# Fitting a minibinder to a bacterial hydrolase

A cysteine lies among aromatic side chains on a helix of L-2-amino-thiazoline-4-carboxylic acid hydrolase, the bacterial target of this 68-residue minibinder. All structures and effects on binding described here come from computation, not experiment.

Target sequence: MAKEVKRHKPEVKMYKPATKEMSLEEKYERCCDFFEMDHLISYYTHKRLGTVKEWVDDTVAAYNKSVPRFLGPMARAVTKLAPNLALKKCFDGVFKLDQQHHDISEFEYSEPKNGEIVVRWKNCARFKRHKKWIKALGYDMDDREICEVEKMHLTHPNHPGCRMGFVPTEIVWEEGGCVWTYKKK

Starting binder: MSREKMLNLLSILAKLIFNGGSTPAQQKAIKELEEKFEKMDKEDLEKQIDILFKIVLDKKQTLFRYFR

Predicted complex (target, then binder):
Amino acid sequence: MAKEVKRHKPEVKMYKPATKEMSLEEKYERCCDFFEMDHLISYYTHKRLGTVKEWVDDTVAAYNKSVPRFLGPMARAVTKLAPNLALKKCFDGVFKLDQQHHDISEFEYSEPKNGEIVVRWKNCARFKRHKKWIKALGYDMDDREICEVEKMHLTHPNHPGCRMGFVPTEIVWEEGGCVWTYKKK
Amino acid sequence: MSREKMLNLLSILAKLIFNGGSTPAQQKAIKELEEKFEKMDKEDLEKQIDILFKIVLDKKQTLFRYFR
Repeated sequence: MAKEVKRHKPEVKMYKPATKEMSLEEKYERCCDFFEMDHLISYYTHKRLGTVKEWVDDTVAAYNKSVPRFLGPMARAVTKLAPNLALKKCFDGVFKLDQQHHDISEFEYSEPKNGEIVVRWKNCARFKRHKKWIKALGYDMDDREICEVEKMHLTHPNHPGCRMGFVPTEIVWEEGGCVWTYKKK
Repeated sequence: MSREKMLNLLSILAKLIFNGGSTPAQQKAIKELEEKFEKMDKEDLEKQIDILFKIVLDKKQTLFRYFR
């Protein structure tokens, strides 16, 4: 046995940390908070640098790489011939993605008719988290300022929806939510 | 927690890890993970949640330490 070096041992009682695992529901809530915090920090950083437009351009470009290629001409033709069906299919994907952050009961939508759909988010959880983070981080910005970034994505000419021939024609902010009107072009 | 909600959580975790998918490579990585998760049962999905959540926490803790 190696020669033992005399050491002064702690005289305090030592404990293992109490293990308390977060429930799946708590992890979900925490991840949504982190997601909106990161999104807001990214926006505010780009706002301060004057690069919000470049950020939106890059995000739309990345999104196009992740969705089916060559949707433009063929999709636009389908939109002209069957606009209500094309709207339904487009928004099926949108509703699926939005459920990551919202309860499905927060959505309301019109039946697609005459190449138009109206979609409403009643109690937008993302907006509520943004408001709390703006206050907590002390950011100098309007509560809806970051929602305008989402509008910038959706109205971007290269956004997959716009390339398919659908454009938002009206976006109205409500207390706690919003209403979007999409029409074929 | 339903299987569908577990898949949503894993999608959020993947986005947190890959900076929201702000580059094409990051979007591809997120999509590939999502496709793999779609093939798993709930027990396997919960294991993935534990792994990815730890990665996110480690990433956030390192960031906050840097501002002290």

That cysteine is the target's C31, flanked by Y28, F34 and F35. The binder meets this patch with its first and third helices. Each candidate carries substitutions in the binder and is compared with the baseline, the best design so far.

## 1. L13H and D50E

Can you tell whether L13H with D50E damages the interface? Yes, predicted binding suffers badly.

In the baseline, binder L13 rests against target C31, and D50 forms a salt bridge with target K27. Histidine brings polarity to a nonpolar contact, while glutamate keeps the charge but lengthens its reach. Either could be responsible, since the candidate has no reliable pose to inspect.

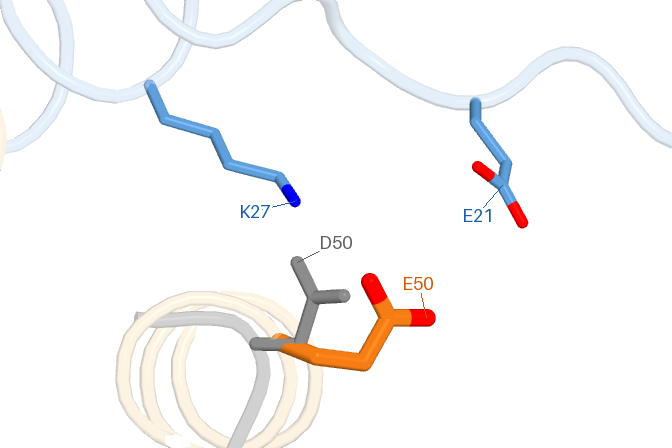
D50E is overlaid on the baseline pose near target E21 and K27, with the old side chain gray, the new one orange and target residues blue. Only one of the repeated predictions is pictured each time, with dashes for its possible hydrogen bonds; some don't hold up in repeat predictions, and the text doesn't count them.

## 2. N8R and I12L

Is N8R with I12L a neutral change? Yes, predicted binding is about the same.

On the first helix, N8 touches target Y28 and Q100, whereas the longer arginine hydrogen-bonds to target Q99. Leucine at 12 keeps isoleucine's contacts with target C31, F35 and Q100 but loses Y28 and H101. Binder S11 also loses its hydrogen bond to Q100. Gains and losses may cancel, and the baseline stays.

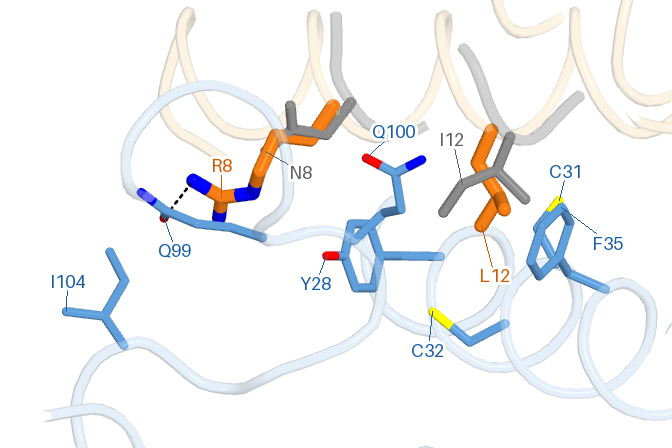
I12L and N8R are shown with target Y28, C31, F35, Q99 and Q100.

## 3. M1S, L9T and L16M

Do M1S, L9T and L16M compromise binding? Yes, the predicted loss is large.

Binder M1 lies against target L24, E25 and Y28, L9 against Y28 and C31, and L16 against C31, F34 and F35. Serine and threonine offer less hydrophobic surface, and methionine is more flexible than leucine. Together they probably loosen the fit, though no new contacts can be trusted.

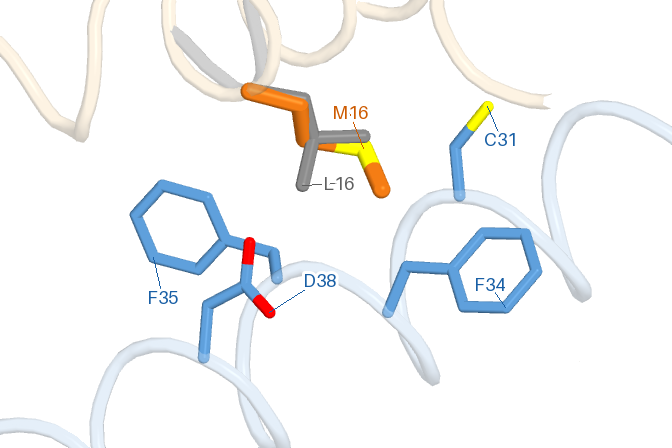
L16M is overlaid on the baseline pose near target C31, F34 and F35.

## 4. Q27L, E34N and E46W

Consider Q27L, E34N and E46W. Do they raise, lower or preserve binding? They lower it sharply in the prediction.

On the binder's second helix, Q27 touches target A62 and E34 only grazes target Q100. On the third, E46 lies against target L24. Tryptophan might crowd that spot, but these modest contacts do not explain why the modelled complex becomes so uncertain.

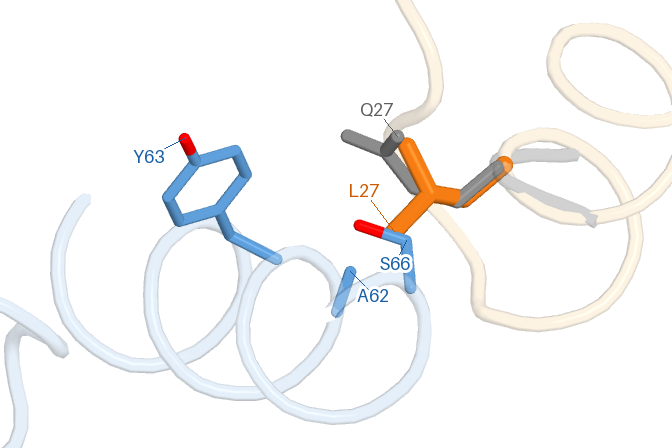
Q27L is overlaid on the baseline pose near target A62, Y63 and S66.

## 5. L57E and R68Q

Would you expect L57E with R68Q to damage the interface? No, it likely benefits binding.

Binder position 57 trades leucine's contact with target F34 for a salt bridge to target R30. The terminal R68 has no steady partner, and its replacement only brushes target M14. Nearby, binder Q61, F64 and F67 gain contacts with target P17, Y15 and L137, respectively, while S11 and K15 lose hydrogen bonds to target Q100.

Pairing an acid with the arginine beside the hydrophobic patch is a plausible source of the gain, though neither substitution is tried alone. Both enter the baseline.

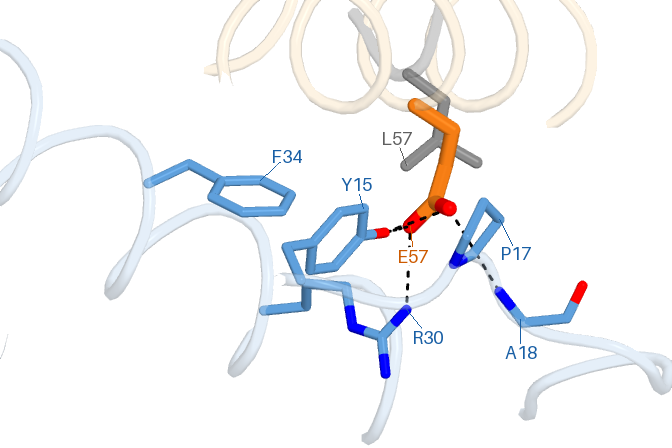
L57E is shown with target Y15, P17, A18, R30 and F34.

## 6. K5S, L16I and D50R

Is the combination of K5S, L16I and D50R neutral? No, it is predicted to be very detrimental.

Binder K5 now pairs with target E25, and D50 still pairs with target K27. Serine removes the first salt bridge, and arginine replaces the second with likely repulsion. Isoleucine also reshapes position 16 against the target's phenylalanines. No dependable pose emerges to separate these effects.

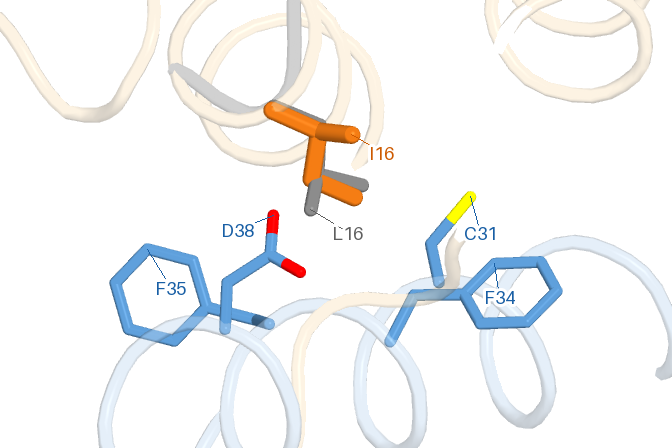
L16I is overlaid on the baseline pose near target C31, F34 and F35.

## 7. N8H, I12M and F53L

Do N8H, I12M and F53L compromise binding relative to the baseline? Yes, severely, according to the prediction.

Binder N8 hydrogen-bonds to target Y28, and I12 sits against Y28, C31 and F35. On the third helix, F53 spreads across target M22, K27, R30 and C31. Leucine may cover too little of that surface, but the placement is uncertain and the first-helix changes could matter as much.

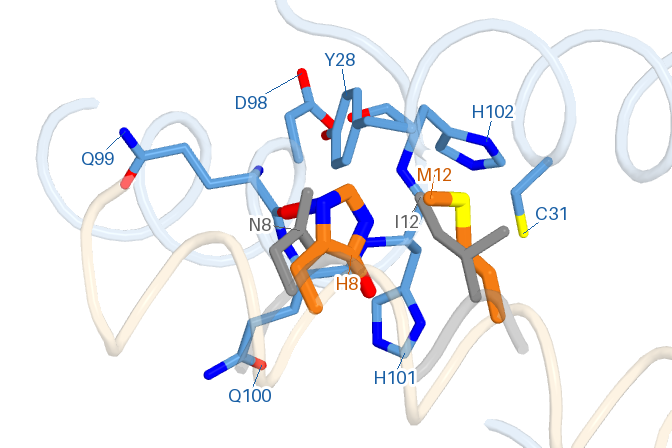
I12M and N8H are shown with target Y28, C31, Q99, Q100 and H101.

## 8. I12E, Q61E and F64I

What do I12E, Q61E and F64I do to binding? They are predicted to lower it greatly.

Glutamate at 12 would put a charge into the nonpolar patch around target C31, which is usually costly. The candidate also alters Q61, which touches target P17, and shrinks F64, which meets target M14, Y15, F34 and M37. With no credible pose, the buried charge remains only a suspect.

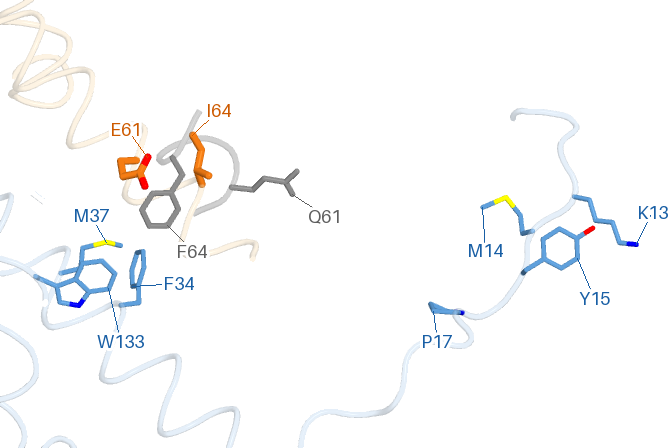
F64I and Q61E are shown with target M14, Y15, P17, F34 and M37.

## 9. Q27K and F53M

Can you tell whether Q27K with F53M harms the interface? Yes, binding likely suffers greatly.

Lysine adds a charge where binder Q27 meets target A62. Methionine keeps position 53 hydrophobic but lacks the flat ring that lies along target K27 and R30. Shape may therefore matter here, although the model cannot place this candidate with confidence.

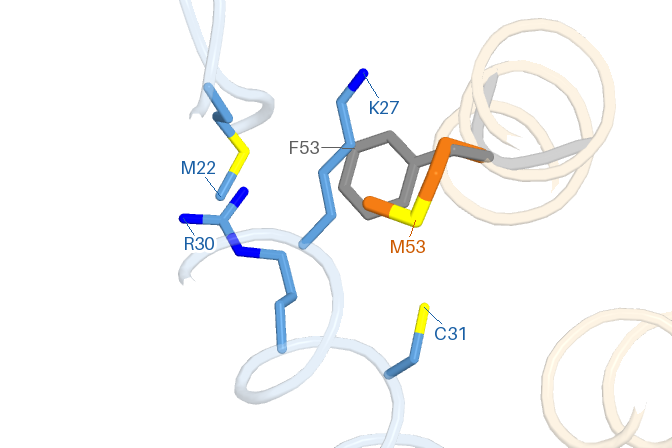
F53M is overlaid on the baseline pose near target M22, K27, R30 and C31.

## 10. F53Y and F64I

Is F53Y with F64I neutral for binding? No, the computed effect is strongly detrimental.

Tyrosine keeps the ring at 53 but adds a hydroxyl that needs room and a polar partner. Isoleucine at 64 branches close to the backbone, which suits a helix less well and may fit poorly against target Y15 and M37. Either could account for the loss of a well-defined pose.

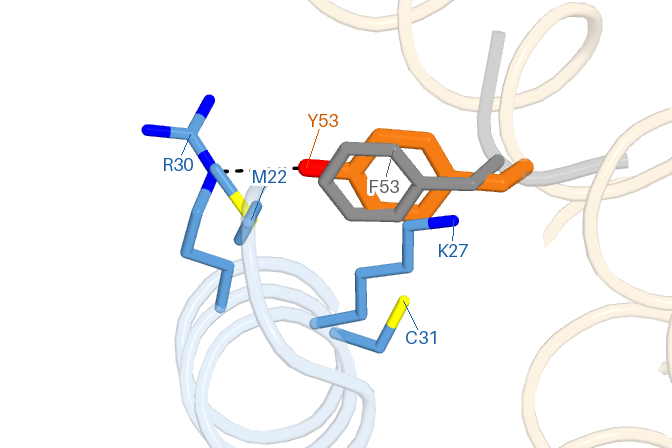
F53Y is shown with target M22, K27, R30 and C31.

## 11. K5R, F53Y and E57F

Do K5R, F53Y and E57F compromise binding? Yes, predicted binding falls steeply.

Arginine retains the charge that pairs with target E25, but phenylalanine at 57 cannot form the salt bridge to target R30, and the complex is unresolved. Every replacement of binder F53 accompanies a large loss, suggesting a close fit, though other substitutions are always present.

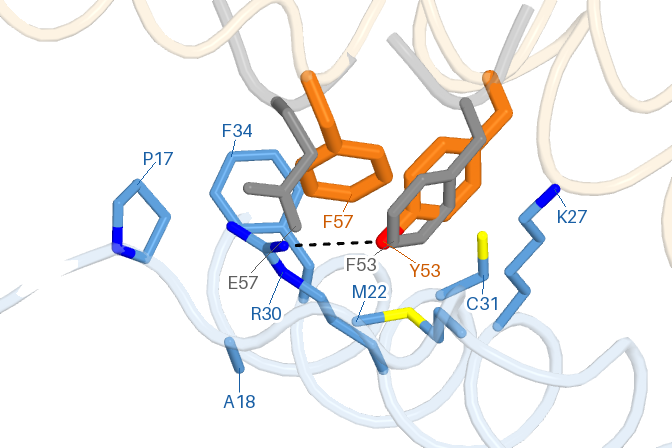
F53Y and E57F are shown with target A18, M22, K27, R30, C31 and F34.

## 12. K5R and L16Q

Consider K5R with L16Q. Does it raise, lower or preserve binding? It lowers predicted binding by a wide margin.

Glutamine would put a polar amide against target C31, F34 and F35. Since methionine and isoleucine at 16 also appear in much poorer candidates, leucine's shape may count alongside its hydrophobicity. The pose is unreliable, however, and K5R cannot be cleared.

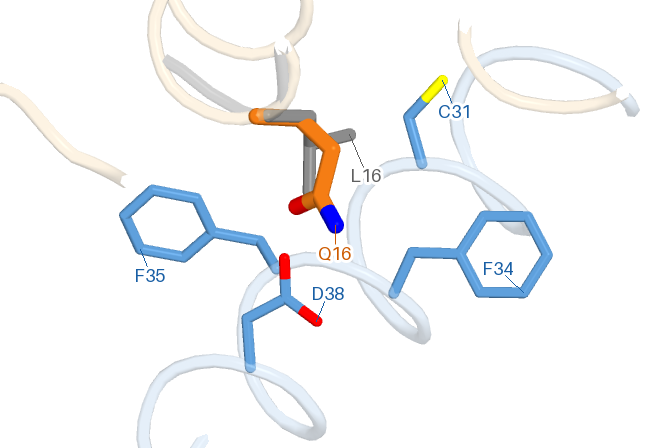
L16Q is overlaid on the baseline pose near target C31, F34 and F35.

## 13. K5M, L9W and E46W

Would you expect K5M, L9W and E46W to damage the interface? Yes, binding likely suffers heavily.

Methionine gives up binder K5's salt bridge to target E25. Tryptophans add bulk where L9 meets target Y28 and C31 and where E46 meets target L24. Crowding and the lost charge pair are reasonable guesses, with no trustworthy arrangement to check them against.

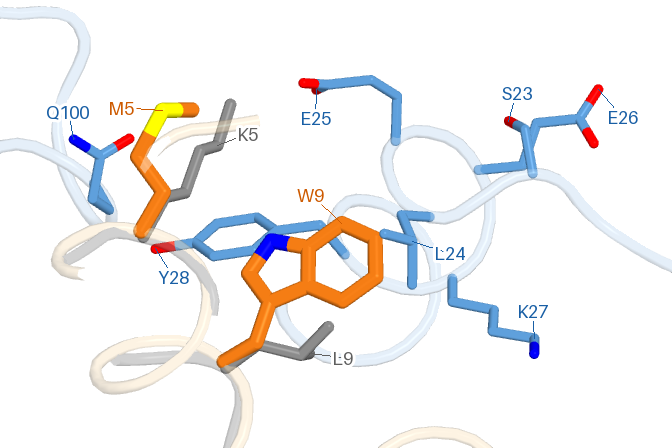
L9W and K5M are overlaid on the baseline pose near target L24, E25, K27 and Y28.

## 14. N8R, L63Q and F64L

Is the combination of N8R, L63Q and F64L neutral? No, it is predicted to be beneficial.

Binder R8 keeps asparagine's hydrogen bond to target Y28 and adds bonds to the target backbone at Q99, Q100 and H102. Arginine's long, donor-rich side chain suits backbone carbonyls. Position 63 remains marginal, skimming target M37 and I41 and now D38. L64 keeps target Y15 and M37, gives up M14 and F34, and reaches W133.

Binder F53 and E57 also gain target A18, and F67 gains I41, while Q27 leaves target A62 and V56 leaves F34. The new hydrogen bonds may help, but N8R also appears in the neutral second candidate, so it cannot take sole credit. All three substitutions join the baseline.

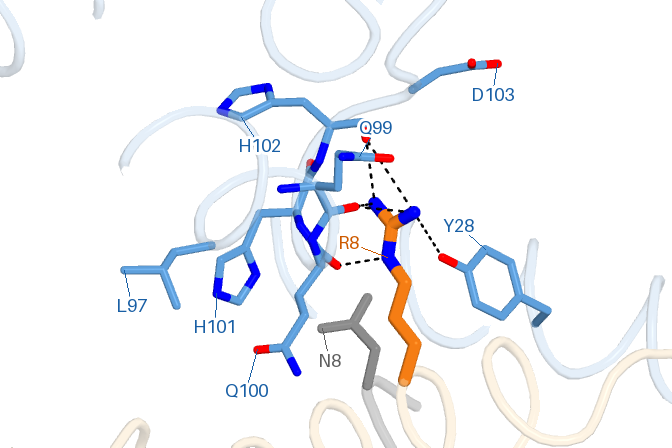
N8R is shown with target Y28, Q99, Q100 and H102.

## 15. I12L, Q26Y and F67L

Do I12L, Q26Y and F67L compromise binding? No, predicted binding roughly matches the baseline.

Binder L12 keeps target C31 and F35, exchanging Y28 for C32 and Q100. Position 26 has no steady contact before or after, and L67 only grazes target I41 and L137, where phenylalanine sits firmly. R8 loses its hydrogen bonds to target Y28 and the Q100 backbone, but R8 and S11 form others around Q99 and Q100. These trades seem to balance, and none is kept.

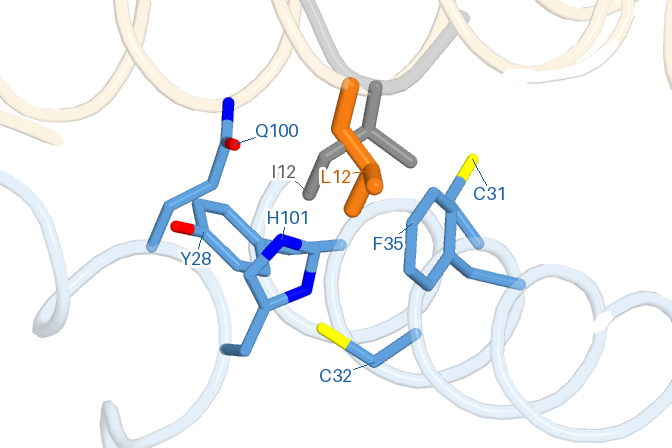
I12L is shown with target Y28, C31, C32, F35 and Q100.

## What this target asks of a binder

The best design is candidate 14, carrying N8R, L57E, L63Q, F64L and R68Q. Its interface is modelled with confidence, and its predicted binding is far better than the starting binder's.

Final binder: MSREKMLRLLSILAKLIFNGGSTPAQQKAIKELEEKFEKMDKEDLEKQIDILFKIVEDKKQTQLRYFQ

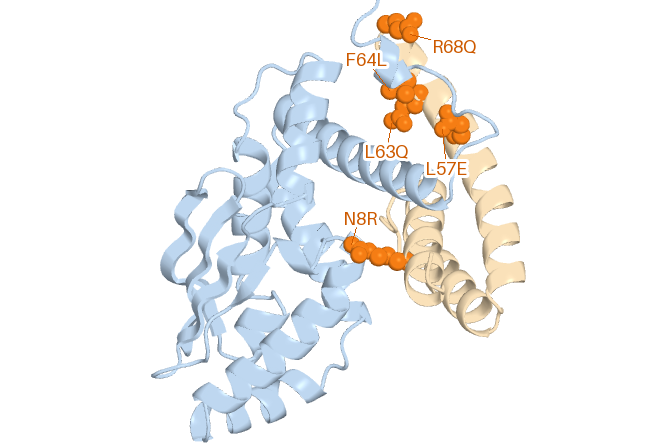
The final complex shows the target in pale blue and the binder in pale orange, with side chains that differ from the start as orange spheres.

The predictions favor a hydrophobic core around target C31 and its aromatic neighbors, supplied by binder L9, I12, L13, L16 and F53. Position 12 also accepts leucine. Toward the binder's end, L64 covers target Y15, M37 and W133, while position 67 seems more forgiving.

Around that core, they favor complementary charges: binder K5 with target E25, D50 with K27, E57 with R30, and K60 with D38. Arginine at binder position 8 can bond to the target backbone around Q100.

They disfavor candidates that put polar groups or extra bulk in the core, replace L16 or F53, or break the charge pairs. Because substitutions always arrive together, these preferences are inferences about individual positions.